# A nanobody interface with PilT

The target was a protein from Desulfobacteria annotated as twitching motility protein PilT, possibly a single domain of it.

Target sequence: MILILDVSAAVEIVLQRKNGEHFRHHIESAKWVLAPGLFIPEVTNVFWKYYTFGNLSIEQCEKGIDFSINLPDEYCNDKMLYREAFSLSCQSEKPTYDMFYIVLARRNSGYLMTLDKTLATIADRNAVRTITLPGK

Starting nanobody sequence: QVQLQESGGGLVQPGGSLRLSCIASGRTSSVFVMGWFRQVPGKERTFVSGIKLIFDRTYYVNSVKGRFTISRDRAKNTVYLQMNSLKPEDTAVYYCAAGSTLDNFDYWGQGTQVTVSS

Computed backbone of the complex, before any changes:
């Protein structure tokens, strides 16, 4: 199984939230874990919000970012994805950021791992299977 | 403030084996990766193998896949490189490295010489 990791699932693991063990299990058993390059600035900004508006110190955020960006085995260069992502965004009438994840998953016959229900719905409409919350 | 100490280098015949060890000490809480690089005189250090400490996922440069195996002993804070089927082109100084990601190594050992020749 090839996984495409989005930021919501990564943060769940890193902050040891209630769904973290579910996602961790899939990462541990996966053949290969991918993310688009935009994962890095996205997760970095999530931890900046935890520092700015939450309870985390700079040191905790730096470790959280490093942990998160170490979860994928490989990052796909966004320069390889952007034209297909834009095309799919136009077809789907949805913002392009999510389409990078869907395109990457589709090209690799991978499963998109996410807590984001909107992203999971878009993935399903584009024949991308998902790993979401347990209970299915 | 991480210290790395390598051991296990030496002289070996082609087709032989060596096992390198690297003991990490100091403030290791910010270390998420450890790995091995090698350097031939006059050339830059090149990646050989790495291990992510989160799930012990392992990584290899193509020229060593199937011949080298990286592993670790969590209790001893030690990373190993088992080198089998050694070739003359594997001759180099091997460095242990540690860092935050496989692209960001902040800490380096002193190096250990590996020489493969008849």
């Amino acid at each position: 199984m090839i996984l495409i990791l989005d930021v919501s699932a990564a943060v769940e693991i890193v902050l040891q939230r209630k769904n973290g063990e579910h996602f961790r299990h899939h990462i541990e058993s996966a053949k290969w874990v991918l993310a688009p390059g935009l994962f890095i600035p996205e997760v970095t900004n999530v931890f900046w919000k935890y520092y700015t508006f939450g309870n985390l110190s700079i040191e905790q955020c730096e470790k959280g970012i490093d942990f998160s960006i170490n979860l994928p085995d490989e990052y796909c260069n966004d320069k390889m994805l952007y034209r297909e992502a834009f095309s799919l965004s136009c077809q789907s009438e949805k913002p392009t950021y999510d389409m990078f994840y869907i395109v990457l998953a589709r090209r690799n016959s991978g499963y998109l791992m996410t807590l984001d229900k909107t992203l999971a719905t878009i993935a399903d409409r584009n024949a991308v299977r998902t790993i979401t919350l347990p209970g299915k | 403030q991480v210290q790395l100490q390598e051991s296990g280098g030496g002289l070996v015949q082609p087709g032989g084996s060596l096992r390198l060890s690297c003991i990490a000490s100091g403030r290791t809480s910010s270390v998420f990766v450890m790995g091995w690089f090698r350097q031939v005189p006059g050339k830059e250090r090149t990646f050989v193998s790495g291990i992510k400490l989160i799930f012990d996922r392992t990584y290899y440069v193509n020229s060593v896949k199937g011949r080298f195996t990286i592993s670790r002993d969590r209790a001893k804070n030690t990373v190993y490189l088992q080198m089998n089927s050694l070739k003359p082109e594997d001759t180099a100084v091997y460095y242990c490295a540690a860092g935050s990601t496989l692209d960001n190594f902040d800490y380096w050992g002193q190096g250990t010489q590996v020489t493969v020749s008849s």

The target site comprised helical residues (R24, I27, E28, K63, D66, F67 and I69 to L71), strand residues W32 and V33, and loop residues A30, K31, P72 and D73. Numbering is sequential along each chain and follows no antibody scheme. All structures and effects reported here were computed, not measured. Each mutant was compared with its parent, the best design up to that point, and all substitutions were in the binder.

## Around target N70 and K63

S29L+K52I was predicted to impair binding severely. In the parent, K52 of CDR2 rested against target N70 and hydrogen-bonded to the backbone of N70 and P72, whereas S29 of CDR1 only grazed target K63. The mutant could not be placed reliably on the target. Isoleucine's inability to donate side-chain hydrogen bonds was a plausible cause, although neither substitution was tested alone.

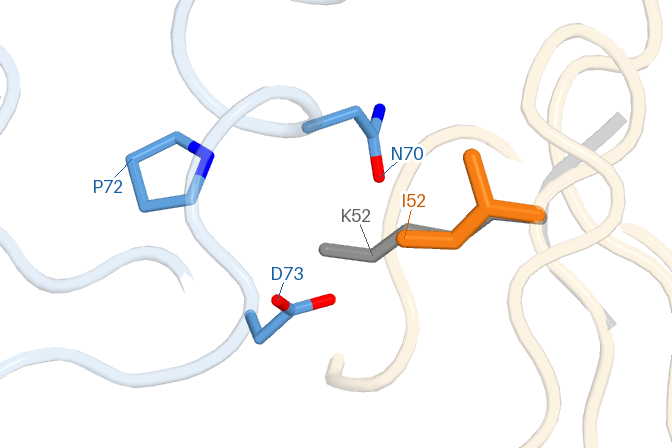
K52I laid onto the parent's pose, with the old side chain in gray, the new one in orange and target N70, P72 and D73 in blue. Each close-up shows one of several predicted models, with close polar atoms joined by dashes; the description keeps to bonds found in a majority of the models.

The modelled interaction between the target and the K52Q+I54F mutant suffered greatly, and no dependable binding mode emerged. Binder I54 had lain against target F67. Glutamine can donate hydrogen bonds but lacks lysine's charge and reach, while phenylalanine might have crowded position 54.

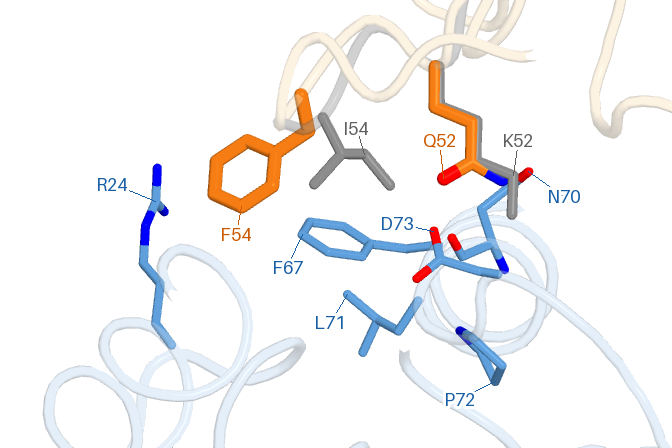
K52Q+I54F superimposed on the parent's pose, near target F67, N70, L71 and P72.

Relative to the parent, Y59L+S100N strongly disfavored predicted complex formation. Binder Y59 had packed against target W32 and D73 and hydrogen-bonded to the latter, while S100 of CDR3 had bonded to target N70 through its own backbone. The mutant's placement was uncertain. Since asparagine could in principle preserve a backbone bond, loss of the tyrosine ring and hydroxyl seemed the likelier explanation.

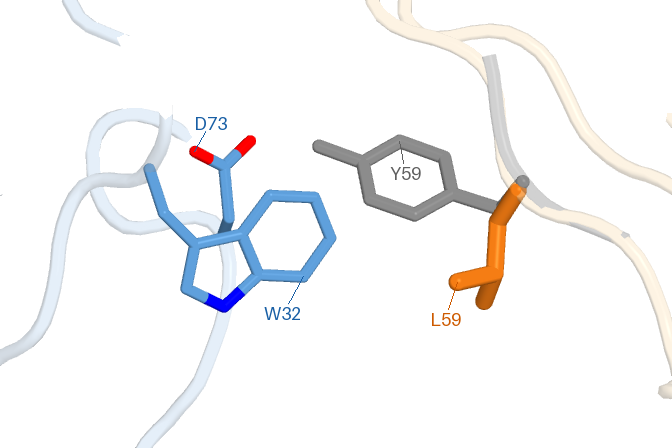
Y59L laid onto the parent's pose beside target W32 and D73.

The S29D+S100R mutant was predicted to bind more tightly than its parent, and replaced it. Binder D29 turned a marginal contact with target K63 into a salt bridge, and R100 retained the backbone hydrogen bond to target N70. Better charge complementarity may have helped, but the gain could not be assigned to either substitution.

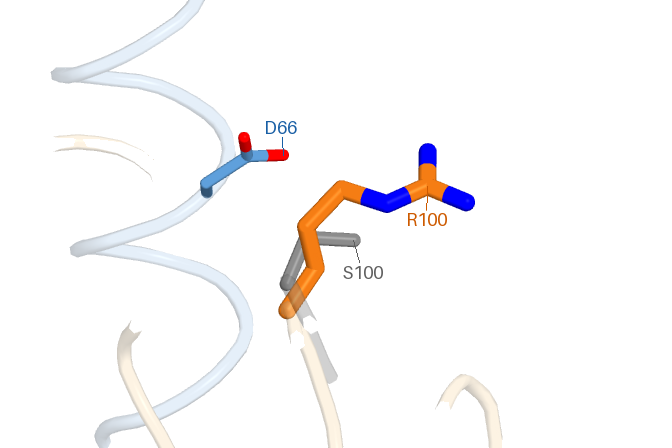
S100R shown with target D66.

In the D29L+K52N mutant, the computed association was far weaker than in the parent. The substitutions removed the carboxylate paired with target K63 and the amine bonded to the backbone of target N70 and P72, and no credible complex was obtained. Asparagine, short and neutral, was probably a poor stand-in for lysine.

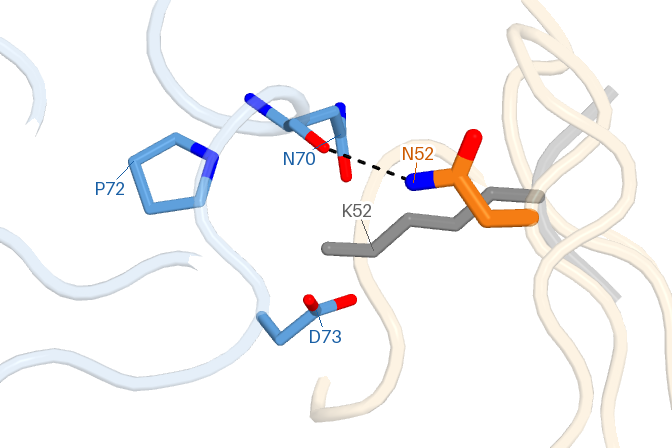
K52N shown with target N70, P72 and D73.

## The helical face and adjoining strand

D29S+F32Y left predicted binding essentially unchanged, and the parent was retained. Binder Y32 packed against target D66 and F67 as phenylalanine had, while S29 made no lasting contact. Either the salt bridge to target K63 contributed little, or tyrosine compensated for its loss.

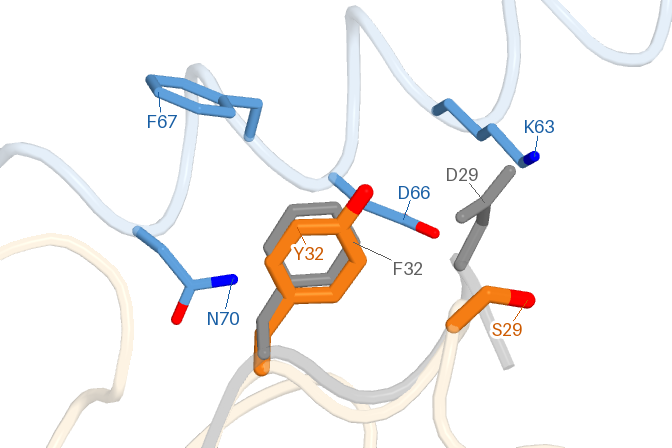
D29S+F32Y shown with target K63, D66, F67 and N70.

With I54G+F55Q, the modelled interaction deteriorated sharply. Glycine gave up the contact of binder I54 with target F67. Binder F55 had nestled against target R24, I27, E28 and L71, whereas Q55 instead hydrogen-bonded to the backbone of target N70. This polar contact apparently could not make up for the lost nonpolar packing.

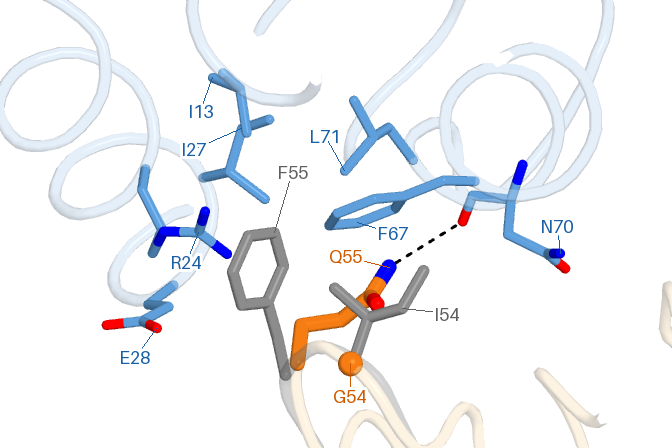
I54G+F55Q shown with target R24, I27, E28, F67, N70 and L71.

Compared with the parent, R57L+Y59T was expected to make complex formation much less favorable. Binder R57 had formed a salt bridge with target D73 and hydrogen bonds to the backbone of target I27, A30 and K31, while Y59 had also engaged D73. The mutant had no well-defined position on the target, perhaps because the shorter, neutral replacements could not reproduce this network.

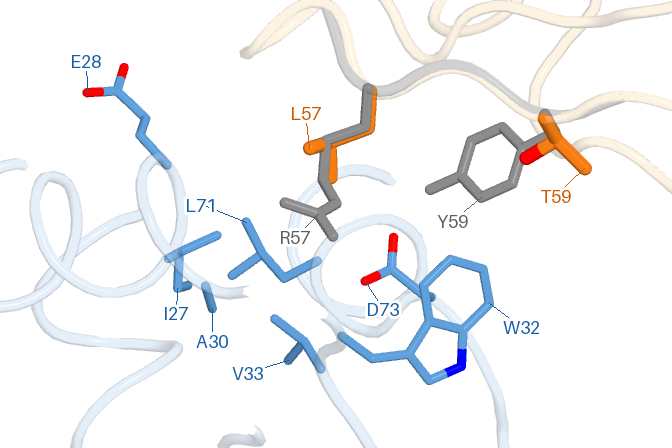
R57L+Y59T superimposed on the parent's pose, near target I27, A30, W32 and D73.

Set against the parent, the F55N+Y59R mutant was predicted to bind more weakly. Binder N55 merely brushed target N70 in place of the former aromatic packing, and R59 held neither target W32 nor D73, despite a charge complementary to the aspartate. Binder I54 gained packing against target N70 and L71, while K52 ceased to pack against N70. The added I54 contacts may have cushioned the loss.

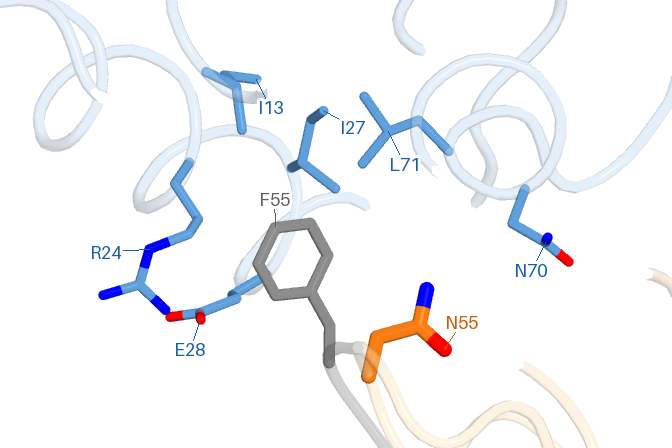
F55N shown with target R24, I27, E28, N70 and L71.

## CDR1 against target K63, D66 and F67

In the S30N+F32W mutant, the predicted association was stronger than in the parent, and both substitutions were carried forward. Binder W32 kept the packing against target D66 and F67 and extended it to K63. Binder N30 lightly touched K63, where serine had made no stable contact, and I54 gained packing against target N70. The larger indole plausibly covered more of the helix, although its effect was not isolated.

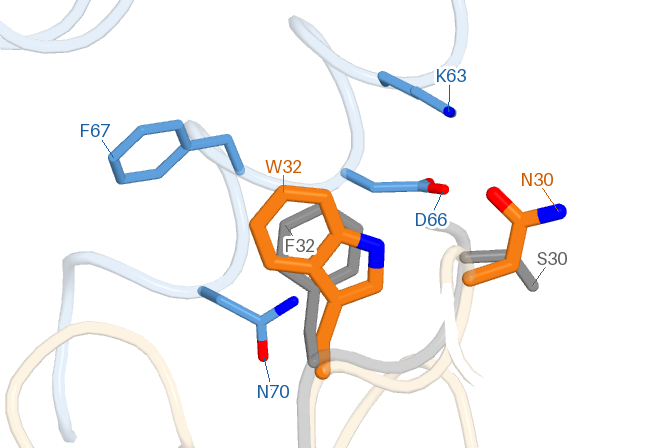
S30N+F32W shown with target K63, D66, F67 and N70.

W32Y+L102F was computed to impair binding. Binder Y32 still lay against target D66 and F67, but exchanged packing on K63 for a hydrogen bond to its backbone. Neither leucine nor phenylalanine at CDR3 position 102 engaged the target consistently. Binder R100 gained contact with target D66, while I54 lost contact with target N70. The result was consistent with a preference for the broader ring at position 32, though an indirect effect of F102 remained possible.

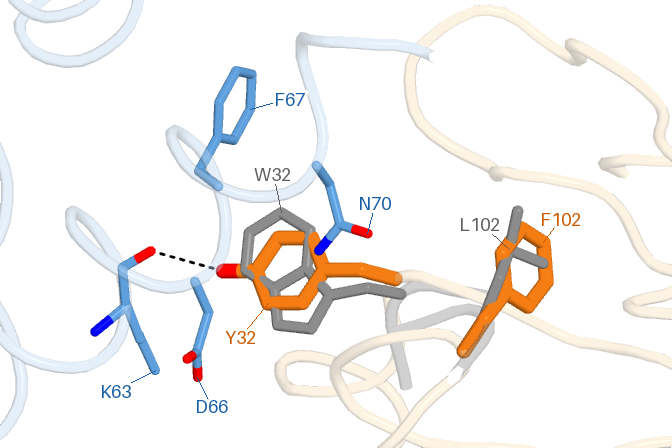
W32Y+L102F shown with target K63, D66, F67 and N70.

The predicted interaction of the W32D+F55L mutant with the target suffered heavily. Binder D32 replaced aromatic packing with a negative charge near target D66, which was probably repulsive. Binder L55 still met target R24, I27 and E28 but no longer reached L71, and I54 lost its packing against target N70.

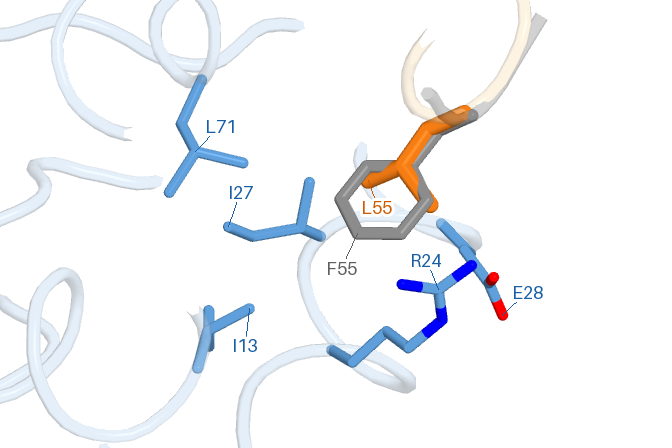
F55L shown with target R24, I27, E28 and L71.

## CDR2 against target F67 to D73

Relative to the parent, I54L+Y59E greatly disfavored the modelled complex. Binder L54 kept contact with target F67 but not N70, and E59 lost the tyrosine's contacts with target W32 and D73, possibly repelled by the aspartate. Binder K52 also disengaged from target N70, and binder W32 from target K63. New packing of binder N30 on target K63 and binder R100 on target D66 apparently did not compensate.

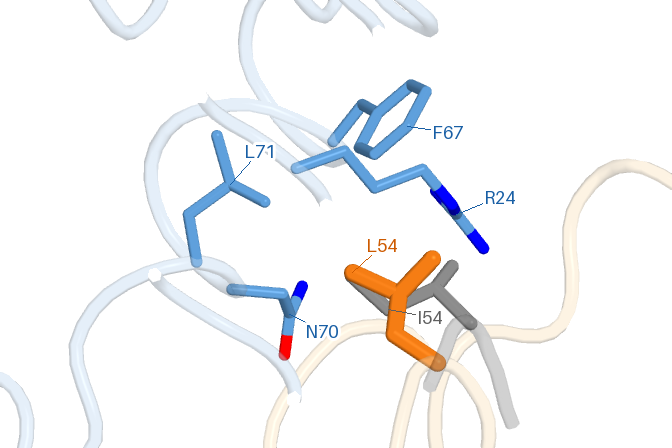
I54L shown with target R24, F67, N70 and L71.

The K52E+F55L mutant was predicted to bind far more weakly than the parent, and its orientation on the target was unresolved. Glutamate put a negative charge where lysine had donated hydrogen bonds to the backbone of target N70 and P72, and leucine offered less packing surface than F55. Either change could have contributed.

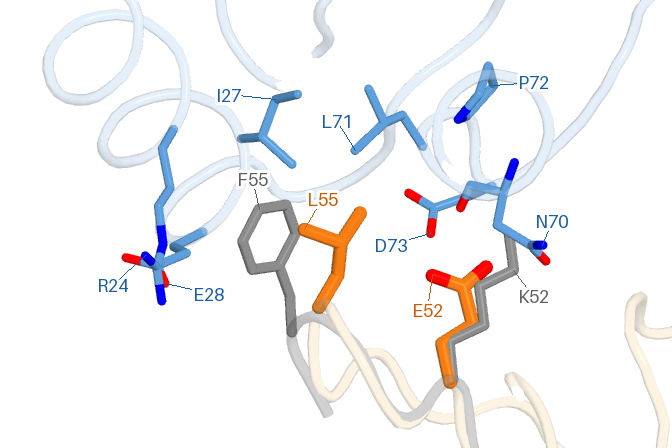
K52E+F55L laid onto the parent's pose, near target R24, I27, N70, L71 and P72.

In the F55Y+R57K mutant, the computed association was much weaker than in the parent. Binder Y55 retained the phenylalanine's packing partners. K57 kept the salt bridge to target D73, but lost the packing against it and the hydrogen bonds to the backbone of target I27, A30 and K31. This suggested that arginine's branched guanidinium group mattered beyond its charge, although burying the tyrosine hydroxyl might also have been costly.

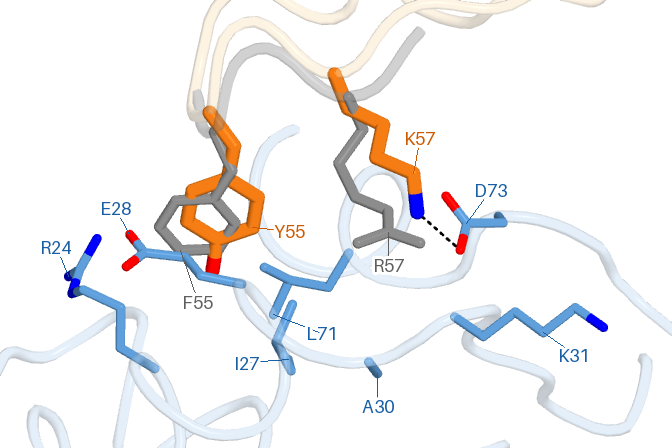
F55Y+R57K shown with target I27, A30, K31, L71 and D73.

## The interface as a whole

The best design was S29D+S30N+F32W+S100R. Its predicted binding was far better than that of the starting nanobody, and its interface was modelled with moderate confidence.

Final sequence: QVQLQESGGGLVQPGGSLRLSCIASGRTDNVWVMGWFRQVPGKERTFVSGIKLIFDRTYYVNSVKGRFTISRDRAKNTVYLQMNSLKPEDTAVYYCAAGRTLDNFDYWGQGTQVTVSS

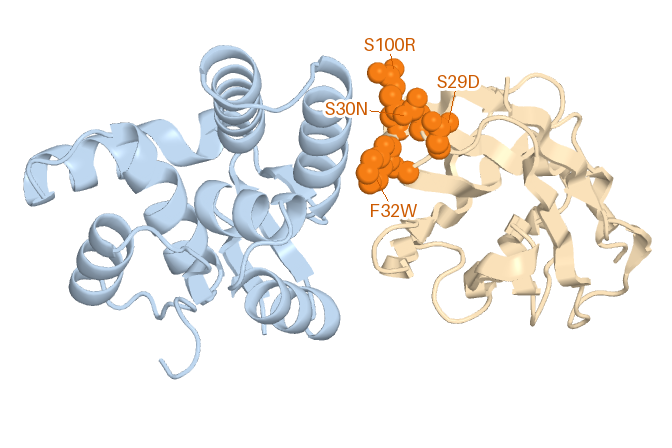
The final complex, with the target in pale blue, the binder in pale orange and side chains that differ from the start as orange spheres.

Because substitutions were always paired, preferences at individual positions remained inferences. The predictions favored an intact binder CDR2: K52 and R57 as long, cationic hydrogen-bond donors to the target backbone, I54 and F55 as nonpolar groups against the helices, and Y59 against target W32, sharing target D73 with R57. In CDR1 they favored a large aromatic residue at position 32, preferably tryptophan, across target K63, D66 and F67. An acidic residue at binder position 29 together with arginine at 100 was also favored, though the need for the K63 salt bridge was uncertain. The predictions argued against acidic residues at binder positions 32, 52 and 59, smaller or more polar replacements for F55, and shortening R57, even with its charge preserved.